Target, a DUF4019 domain-containing protein from the Telluria group: MKALSSLVLSAACLFSAAAGAANAPEVDDAQKAAQSWLAVADPGNYASTWDGAAKLFQHGVSKEEWVKALSSLRPGLGQVNSRKLKSGQYSKSLPGLPDGDYVIVQYDTEFEKRAKSIETVTLLREADGAWRVAGYFIN

Starting binder, a nanobody (VHH): QLQLVESGGGLVQAGGSLRLSCTASGSVSLMGWFRQGPGKEREFVAYIARYRGETYYADSVKGRFTISRDNAKNTLYLQMNSLKSEDTAVYYCAARRIPLNPPSAVWGKGTRVTVSS

Computed backbone of the complex, before any changes:
């Protein structure tokens, strides 16, 4: 099972490594941070979600751009009716990013106006040891 | 669809310099350079954020390579100085359109750098 490096490097690596391992302790901690961050996003406090994000995220997108993006997306979905953990995957690397400690969390989420959605939250462990959001995507 | 085109690779003597460029077809938030040497896995070289000019380098290139970007031209640069034979690789540009869109990094086709001793 030492071939996980090739699976991690594949285009589908976001989920393939999870099949070979139990949840890493990093996944549990990062998952809690993701839930806390989503709790700020859900009522519409988008500027605060930027303030609480990782520096990597803040240096890739301005607060103004981020607030506009979420304000264009979340109100049309309505309230969250359910959010269930689908997967969590730890990785030392992600495509196009520096090496670090990353966790990708996915939720099966039912919104009031969209019954089937997948929320993807990417977290990075920063130098102070805290897990902070470095990406958020809904499809 | 986002496209990336690298240029500036070539043959150079050890101790020499090269400057690589990567032009994106549209706005990107996160950009970096990776490389793959003969018989090796692709490895991180350098990364630069869109804002604040913050840069990150692999230990093997610190002090010799400088990454920069021109956001108005959607162009990423890698100035490579004091080149060594172990820097021989295909160099790849990678970018993300926005942080809301993981896991889709976009990759260029690469540009070859050969450092002769």
């Amino acid at each position: 099972m030492k071939a996980l490096s090739s699976l991690v490097l594949s285009a589908a690596c976001l989920f393939s490594a999870a099949a070979g391992a139990a949840n890493a302790p990093e996944v549990d901690d990062a998952q809690k941070a993701a839930q806390s961050w989503l709790a700020v996003a859900d009522p519409g406090n988008y500027a605060s979600t930027w303030d609480g994000a990782a520096k990597l995220f803040q240096h890739g997108v301005s607060k103004e751009e981020w607030v506009k993006a979420l304000s264009s997306l979340r109100p049309g979905l309505g309230q969250v009716n359910s959010r269930k953990l689908k997967s969590g995957q730890y990785s030392k690397s992600l495509p196009g990013l520096p090496d670090g400690d990353y966790v990708i969390v996915q939720y099966d989420t039912e919104f009031e106006k969209r019954a089937k959605s997948i929320e993807t939250v990417t977290l990075l462990r920063e130098a102070d040891g805290a897990w902070r959001v470095a990406g958020y995507f809904i499809n | 669809q986002l496209q990336l085109v690298e240029s500036g690779g070539g043959l150079v003597q050890a101790g020499g310099s090269l400057r690589l460029s990567c032009t994106a077809s549209g706005s990107v938030s996160l950009m970096g350079w990776f490389r793959q040497g003969p018989g090796k896995e692709r490895e991180f070289v350098a990364y630069i954020a869109r804002y604040r000019g913050e840069t990150y380098y692999a230990d093997s290139v610190k002090g010799r390579f400088t990454i920069s970007r021109d956001n108005a031209k959607n162009t990423l640069y890698l100035q490579m100085n004091s080149l060594k034979s172990e820097d021989t690789a295909v160099y790849y540009c990678a970018a993300r359109r926005i942080p809301l869109n993981p896991p889709s990094a976009v990759w260029g086709k690469g540009t070859r750098v050969t450092v002769s001793s």

The site combined a largely helical stretch of the target from Lys55 to Ala69, a loop from Pro95 to Asp99, and strand residues including Tyr136 and Phe137. Numbering runs sequentially along each chain, with no antibody scheme. All structures and binding outcomes here were computed rather than measured. Each variant was built on the best design so far, which I call the reference.

The first variant was Glu54Thr+Leu100Phe. Glu54 had rested against target His59, and Leu100 against target Trp66, Ala69 and Tyr136. Predicted binding with the pair improved, and both mutations were kept. Thr54 hydrogen-bonded to target His59, Phe100 met target Ala69 and Leu73, and binder Tyr56 reached target Leu56. Either the new hydrogen bond or the larger hydrophobic side chain could have been responsible.

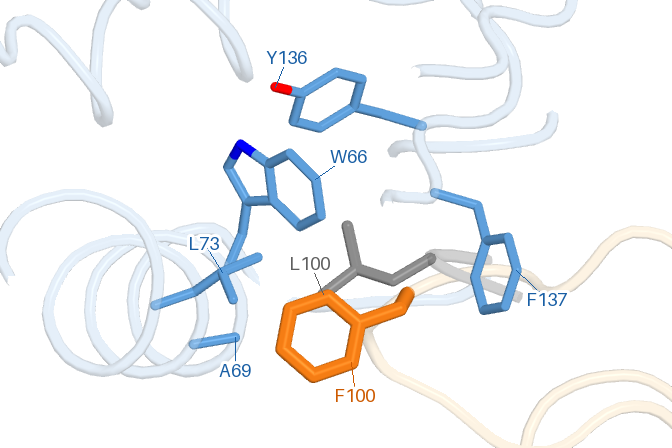
Leu100Phe, with the old side chain in gray, the new one in orange, and target Trp66, Ala69, Leu73, Tyr136 and Phe137 in blue. Only one of the repeated predictions is pictured each time, with dashes for its possible hydrogen bonds; the text counts only contacts that most of the models share.

Arg96Tyr+Ile98Phe replaced an arginine that hydrogen-bonded to the target's Pro95 backbone and lay against its Leu97, plus an isoleucine touching target Val61. Benchmarked against the reference, this variant ranked far lower for predicted binding. Tyr96 kept the hydrogen bond, while Phe98 sat on target Ala134 and Gly135. Binder Pro99 and Phe100 each lost a helix contact, so the added rings may have displaced their loop.

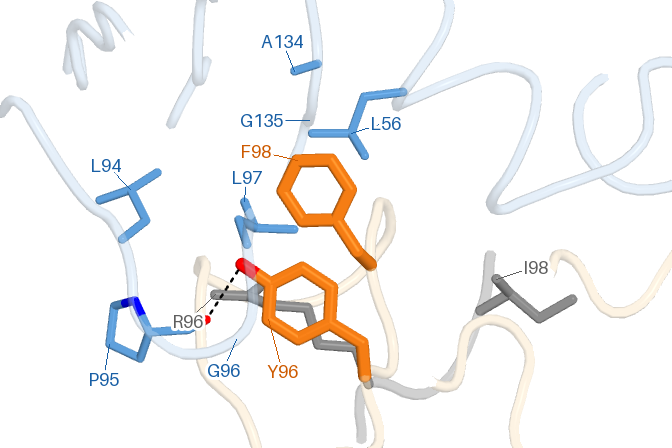
Arg96Tyr+Ile98Phe near target Pro95, Gly96, Leu97, Ala134 and Gly135.

Ala49Asn+Arg96Lys changed the same arginine along with an alanine that touched target His59. In two words, the prediction was much worse. The model could not place this binder reliably, leaving no contacts to interpret and no way to divide the blame.

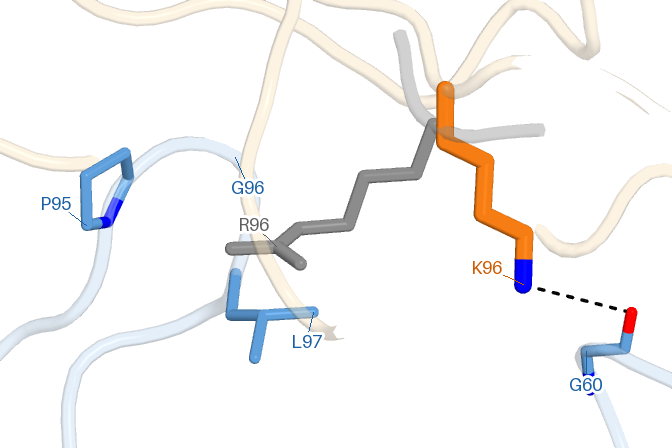
Arg96Lys with target Gly60, Pro95, Gly96 and Leu97.

Tyr47Phe removed the hydroxyl from a ring lying against target Leu56, Leu97 and Pro98. Per the model, binding moved neither up nor down, and Tyr47 stayed. Phenylalanine touched the same residues, suggesting that the ring did the work on this nonpolar patch.

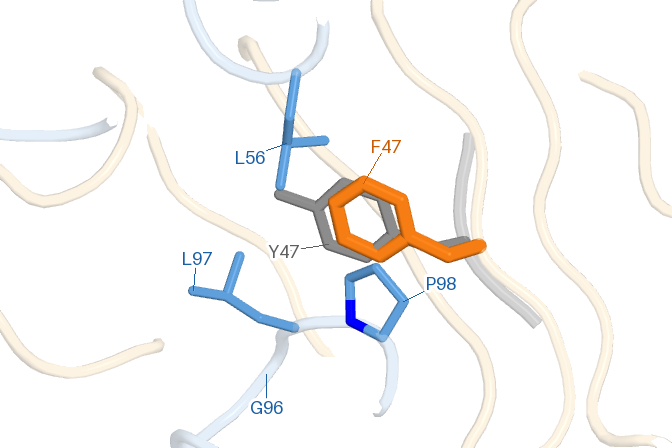
Tyr47Phe beside target Leu56, Gly96, Leu97 and Pro98.

Tyr56Leu altered another binder ring, one contacting target Leu56 and Pro98. Predicted binding worsened. The new leucine retained only target Pro98, and binder Phe44 lost target Asp99. The smaller side chain probably could not span the patch.

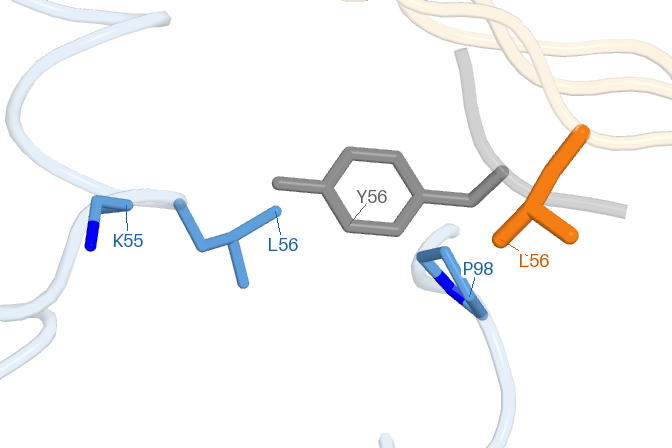
Binder Tyr56Leu with target Lys55, Leu56 and Pro98.

Arg96Asn+Phe100Leu shortened the residue on target Pro95 and Leu97 and removed the ring on target Ala69 and Leu73. Against the reference, it ranked lower for computed binding. Asn96 reproduced arginine's contacts, and Leu100 touched target Val61 and Trp66. Binder Phe44 and Tyr56 each lost a contact and Pro99 changed partners, so the cost may have been spread across the interface.

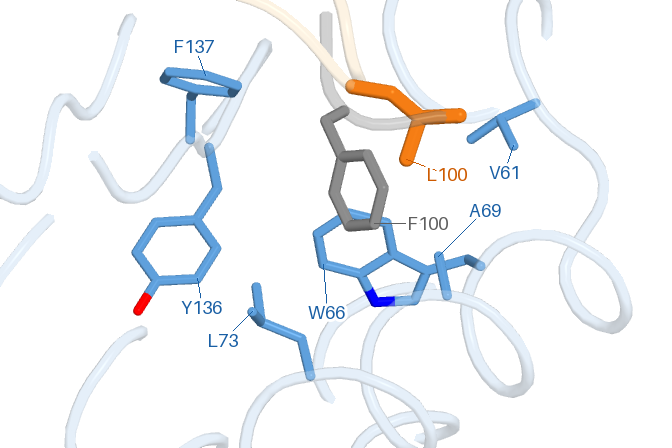
Phe100Leu among target Val61, Trp66, Ala69 and Leu73.

Tyr47Glu+Arg52Asn changed the ring on target Leu56, Leu97 and Pro98, and an arginine against target His59. I'd sum up the prediction as far worse. No dependable binding arrangement emerged. Burying a carboxylate on a nonpolar patch is a plausible cause, although Arg52Asn may have contributed.

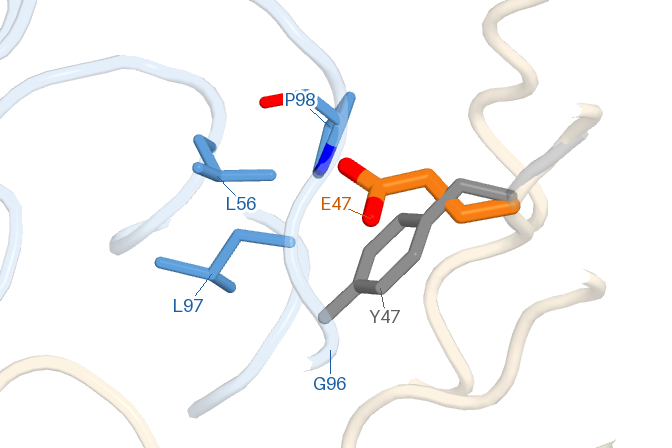
Tyr47Glu laid onto the earlier design's pose, with target Leu56, Gly96, Leu97 and Pro98.

Next came Tyr51Gln+Ser104Tyr. Tyr51 lay along target His59 to Ser62, with a backbone hydrogen bond to His59 and another hydrogen bond to target Glu65; Ser104 had no steady partner. Modelled binding moved sharply downward. Gln51 kept everything except the Glu65 bond, and Tyr104 only grazed target Pro95. Losing a broad ring at 51 or adding bulk at 104 might have mattered, but the contacts hardly explained so large a drop.

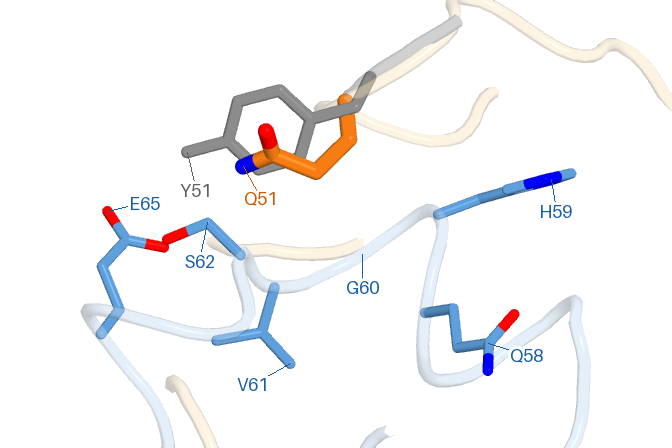
Tyr51Gln alongside target His59, Gly60, Val61, Ser62 and Glu65.

Thr54Ile+Tyr56His replaced the threonine bonded to target His59 and the tyrosine spanning target Leu56 and Pro98. Predicted binding worsened greatly. Ile54 touched His59 without a hydrogen bond, and His56 had no steady contact. The binder shifted, and its Arg50 lost a backbone bond to target His59 and a salt bridge to target Glu65. Two neighboring supports had probably weakened together.

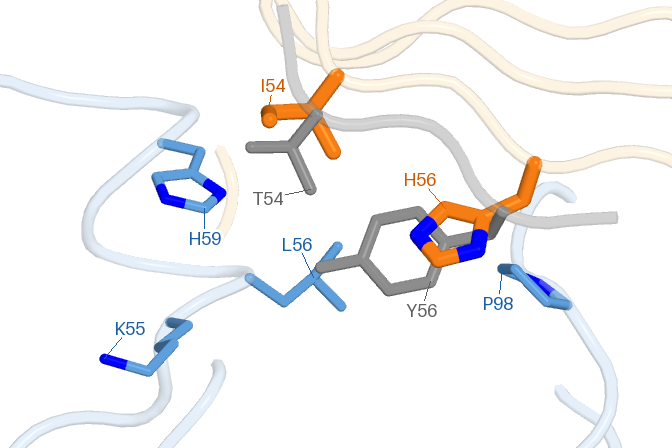
Thr54Ile+Tyr56His with target Lys55, Leu56, His59 and Pro98.

Arg96Tyr was then tried alone, again replacing the arginine on target Pro95 and Leu97. It ranked far below the reference for predicted binding. Tyr96 kept Leu97 but lost the Pro95 hydrogen bond, and binder Arg50 and Tyr51 lost their backbone bonds to target His59. This mutation was thus sufficient for a large loss, perhaps because a rigid ring fitted beside the target loop less easily than flexible arginine.

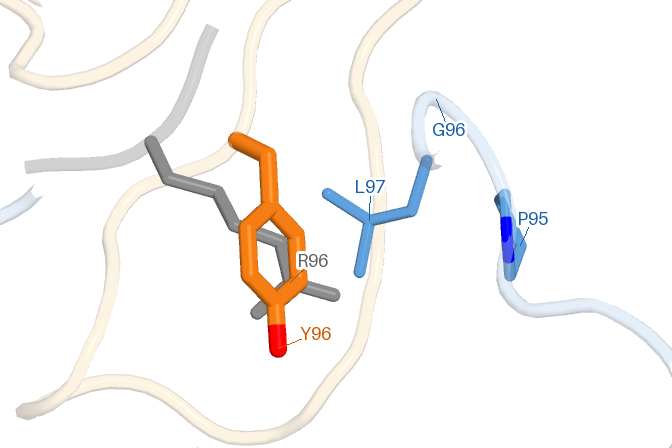
Arg96Tyr beside target Pro95, Gly96 and Leu97.

Pro103Gly+Ser104Ala changed a proline resting on target Phe137 and a serine with no lasting contact. In a word, the prediction was better, and this became the reference. Neither new residue steadily touched the target, but Phe100 left target Leu73, gained target Phe57 and formed a backbone hydrogen bond with target Tyr136. Binder Pro99 moved from target Ala69 to Val61. My inference is that a freer loop let those neighbors settle more favorably.

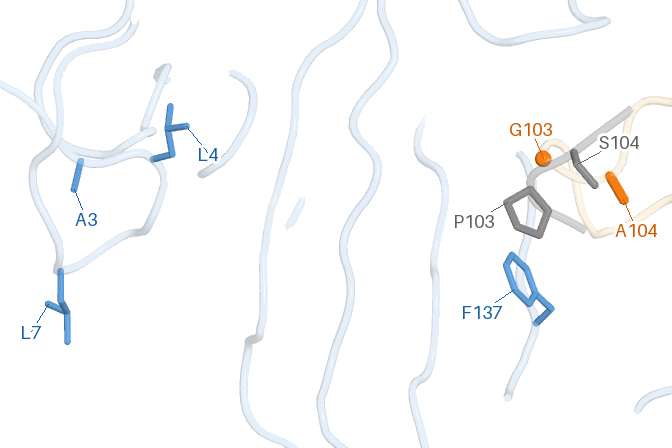
Pro103Gly+Ser104Ala with target Ala3, Leu4, Leu7 and Phe137.

Arg96Val+Phe100Leu started from a model in which Arg96 only brushed target Leu97, while Phe100 contacted target Phe57, Trp66, Ala69 and the Tyr136 backbone. Per the model, binding moved downward. Val96 skimmed target Gly96, and Leu100 touched target Phe57 and Ala134 without the backbone bond. Leucine may have filled this aromatic site less well, though its effect was not isolated.

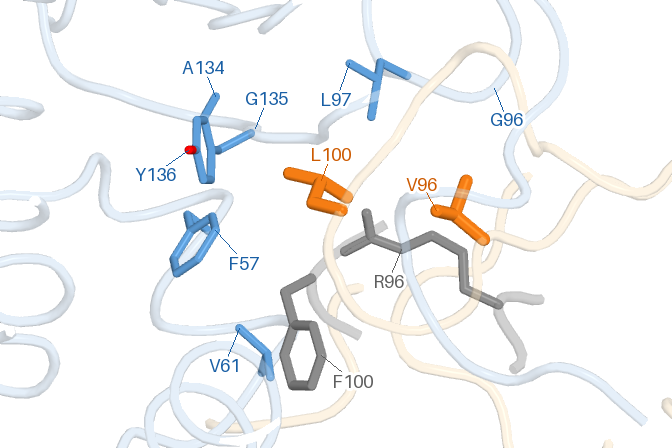
Arg96Val+Phe100Leu near target Phe57, Gly96, Leu97, Ala134 and Tyr136.

Arg50Gly+Phe100Leu removed that same ring together with an arginine that bonded to the target's His59 backbone, touched its Gly60 and formed a salt bridge with its Glu65. Predicted binding worsened. The binder shifted, leaving Gly50 in faint contact with target His59 and Leu100 on target Trp66 alone, while Tyr51 lost its hold on His59. Either mutation could have loosened the fit.

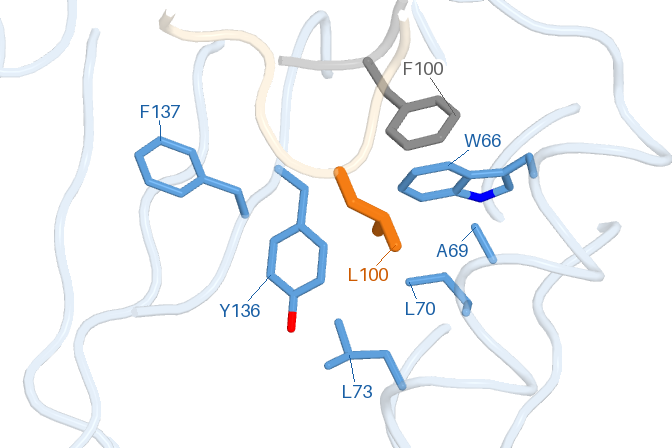
Phe100Leu, with the old binder laid onto the new pose, near target Trp66, Ala69, Leu73 and Tyr136.

Thr54His+Pro102Trp enlarged the threonine bonded to target His59 and a proline touching target Leu97 and Thr122. Compared with the reference, it ranked far lower for computed binding. His54 kept the hydrogen bond, and Trp102 added target Ala134 and Gly135, including a bond to the Ala134 backbone. Binder Arg52 lost target His59. The contacts did not account for the size of the drop, though crowding was possible.

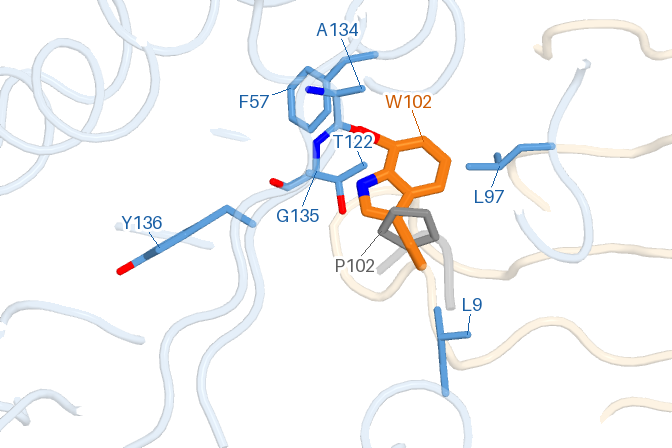
Pro102Trp among target Leu97, Thr122, Ala134 and Gly135.

Tyr47Phe+Tyr51Arg altered the ring on the target's Leu56 patch and the ring along target His59 to Ser62. My one-word summary of the prediction would be worse. Phe47 kept its contacts, while Arg51 gained a bond to the target's Gln58 backbone but lost target Gly60 and Glu65. Since Tyr47Phe had been neutral on an earlier reference, losing the ring at 51 was the likelier cause.

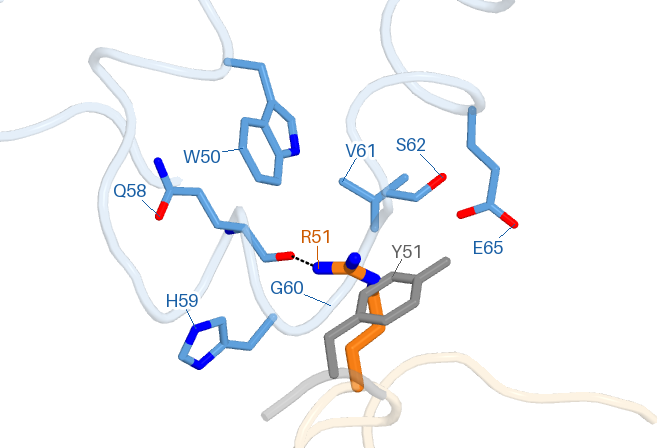
Tyr51Arg with target Gln58, His59, Gly60, Val61, Ser62 and Glu65.

Leu30Asn replaced a leucine that scarcely reached target Leu97. Modelled binding moved upward, and the mutation was carried forward. Asn30 rested on target Gly60, the backbone bond to target His59 passed from binder Arg50 to Arg52, and both Arg50 and Tyr51 let go of target Glu65. A small polar residue may have let the binder sit more comfortably around His59, apparently without needing Glu65.

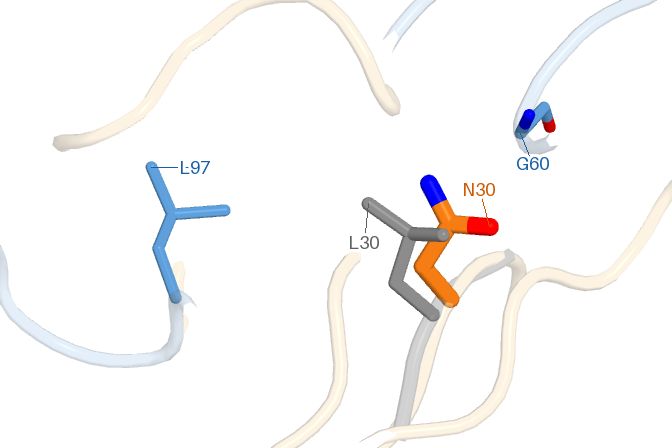
Leu30Asn with target Gly60 and Leu97.

Asn30Phe put a ring in place of that asparagine on target Gly60. Predicted binding worsened. Phe30 found no steady partner, and Arg96 lost a hydrogen bond to the target's Gly96 backbone. With leucine also ranking below asparagine, larger hydrophobic residues seemed poorly suited here.

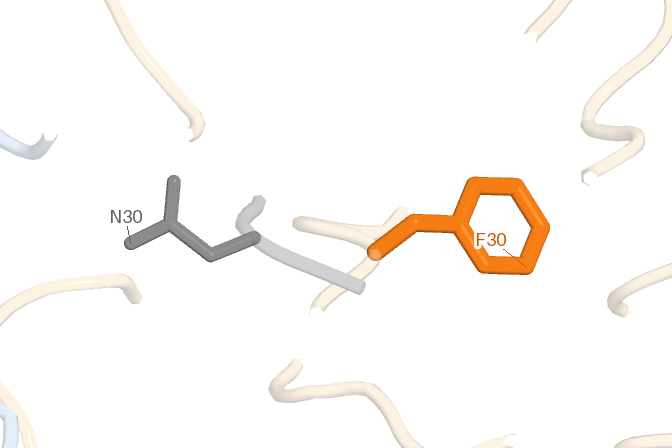
Asn30Phe, with the old binder laid onto the new pose and no target residue near enough to draw.

Arg50Gly by itself removed an arginine that now only brushed target His59 and Gly60. It ranked about level with the reference for predicted binding, so Arg50 stayed. Gly50 made the same faint contacts, although Asn30 lost target Gly60. The arginine side chain appeared dispensable in this setting.

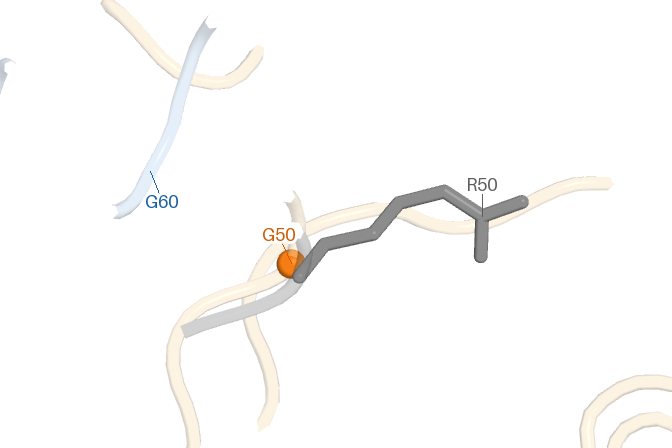
Arg50Gly beside target Gly60.

The best design overall was Leu30Asn+Glu54Thr+Leu100Phe+Pro103Gly+Ser104Ala, which had a confidently modelled interface and ranked far above the start for predicted binding.

Its sequence: QLQLVESGGGLVQAGGSLRLSCTASGSVSNMGWFRQGPGKEREFVAYIARYRGTTYYADSVKGRFTISRDNAKNTLYLQMNSLKSEDTAVYYCAARRIPFNPGAAVWGKGTRVTVSS

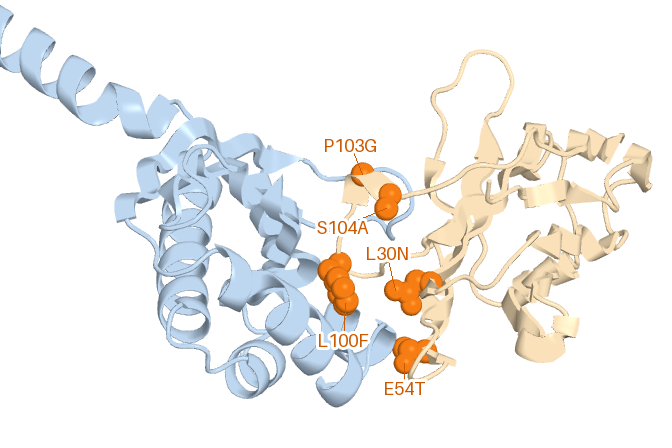
The whole final complex, with the target in pale blue, the binder in pale orange, and side chains that differ from the start as orange spheres.

The predictions favored a binder that held three parts of this target. Around target His59 and Gly60, they favored backbone hydrogen bonds from binder 51 and 52, tyrosine at 51, and small polar residues such as Asn30 and Thr54. On target Leu56 and the Pro95 to Asp99 loop, they favored an aromatic ring at binder 47, tyrosine at 56 and arginine at 96, with Phe34, Phe44 and Trp107 supplying contacts that were never varied. Against target Phe57, Trp66 and Tyr136, they favored binder Phe100 with small residues at 103 and 104, although those positions and 54 only ever changed in pairs.

The hydroxyl of binder Tyr47, the Arg50 side chain and bonds to target Glu65 looked optional. On the same predictions I would avoid tyrosine at binder 96, leucine at 56 and large hydrophobic residues at 30. With less certainty, because the evidence came from paired mutations, I would also avoid a negative charge at 47 and bulky rings at 98, 102 or 104.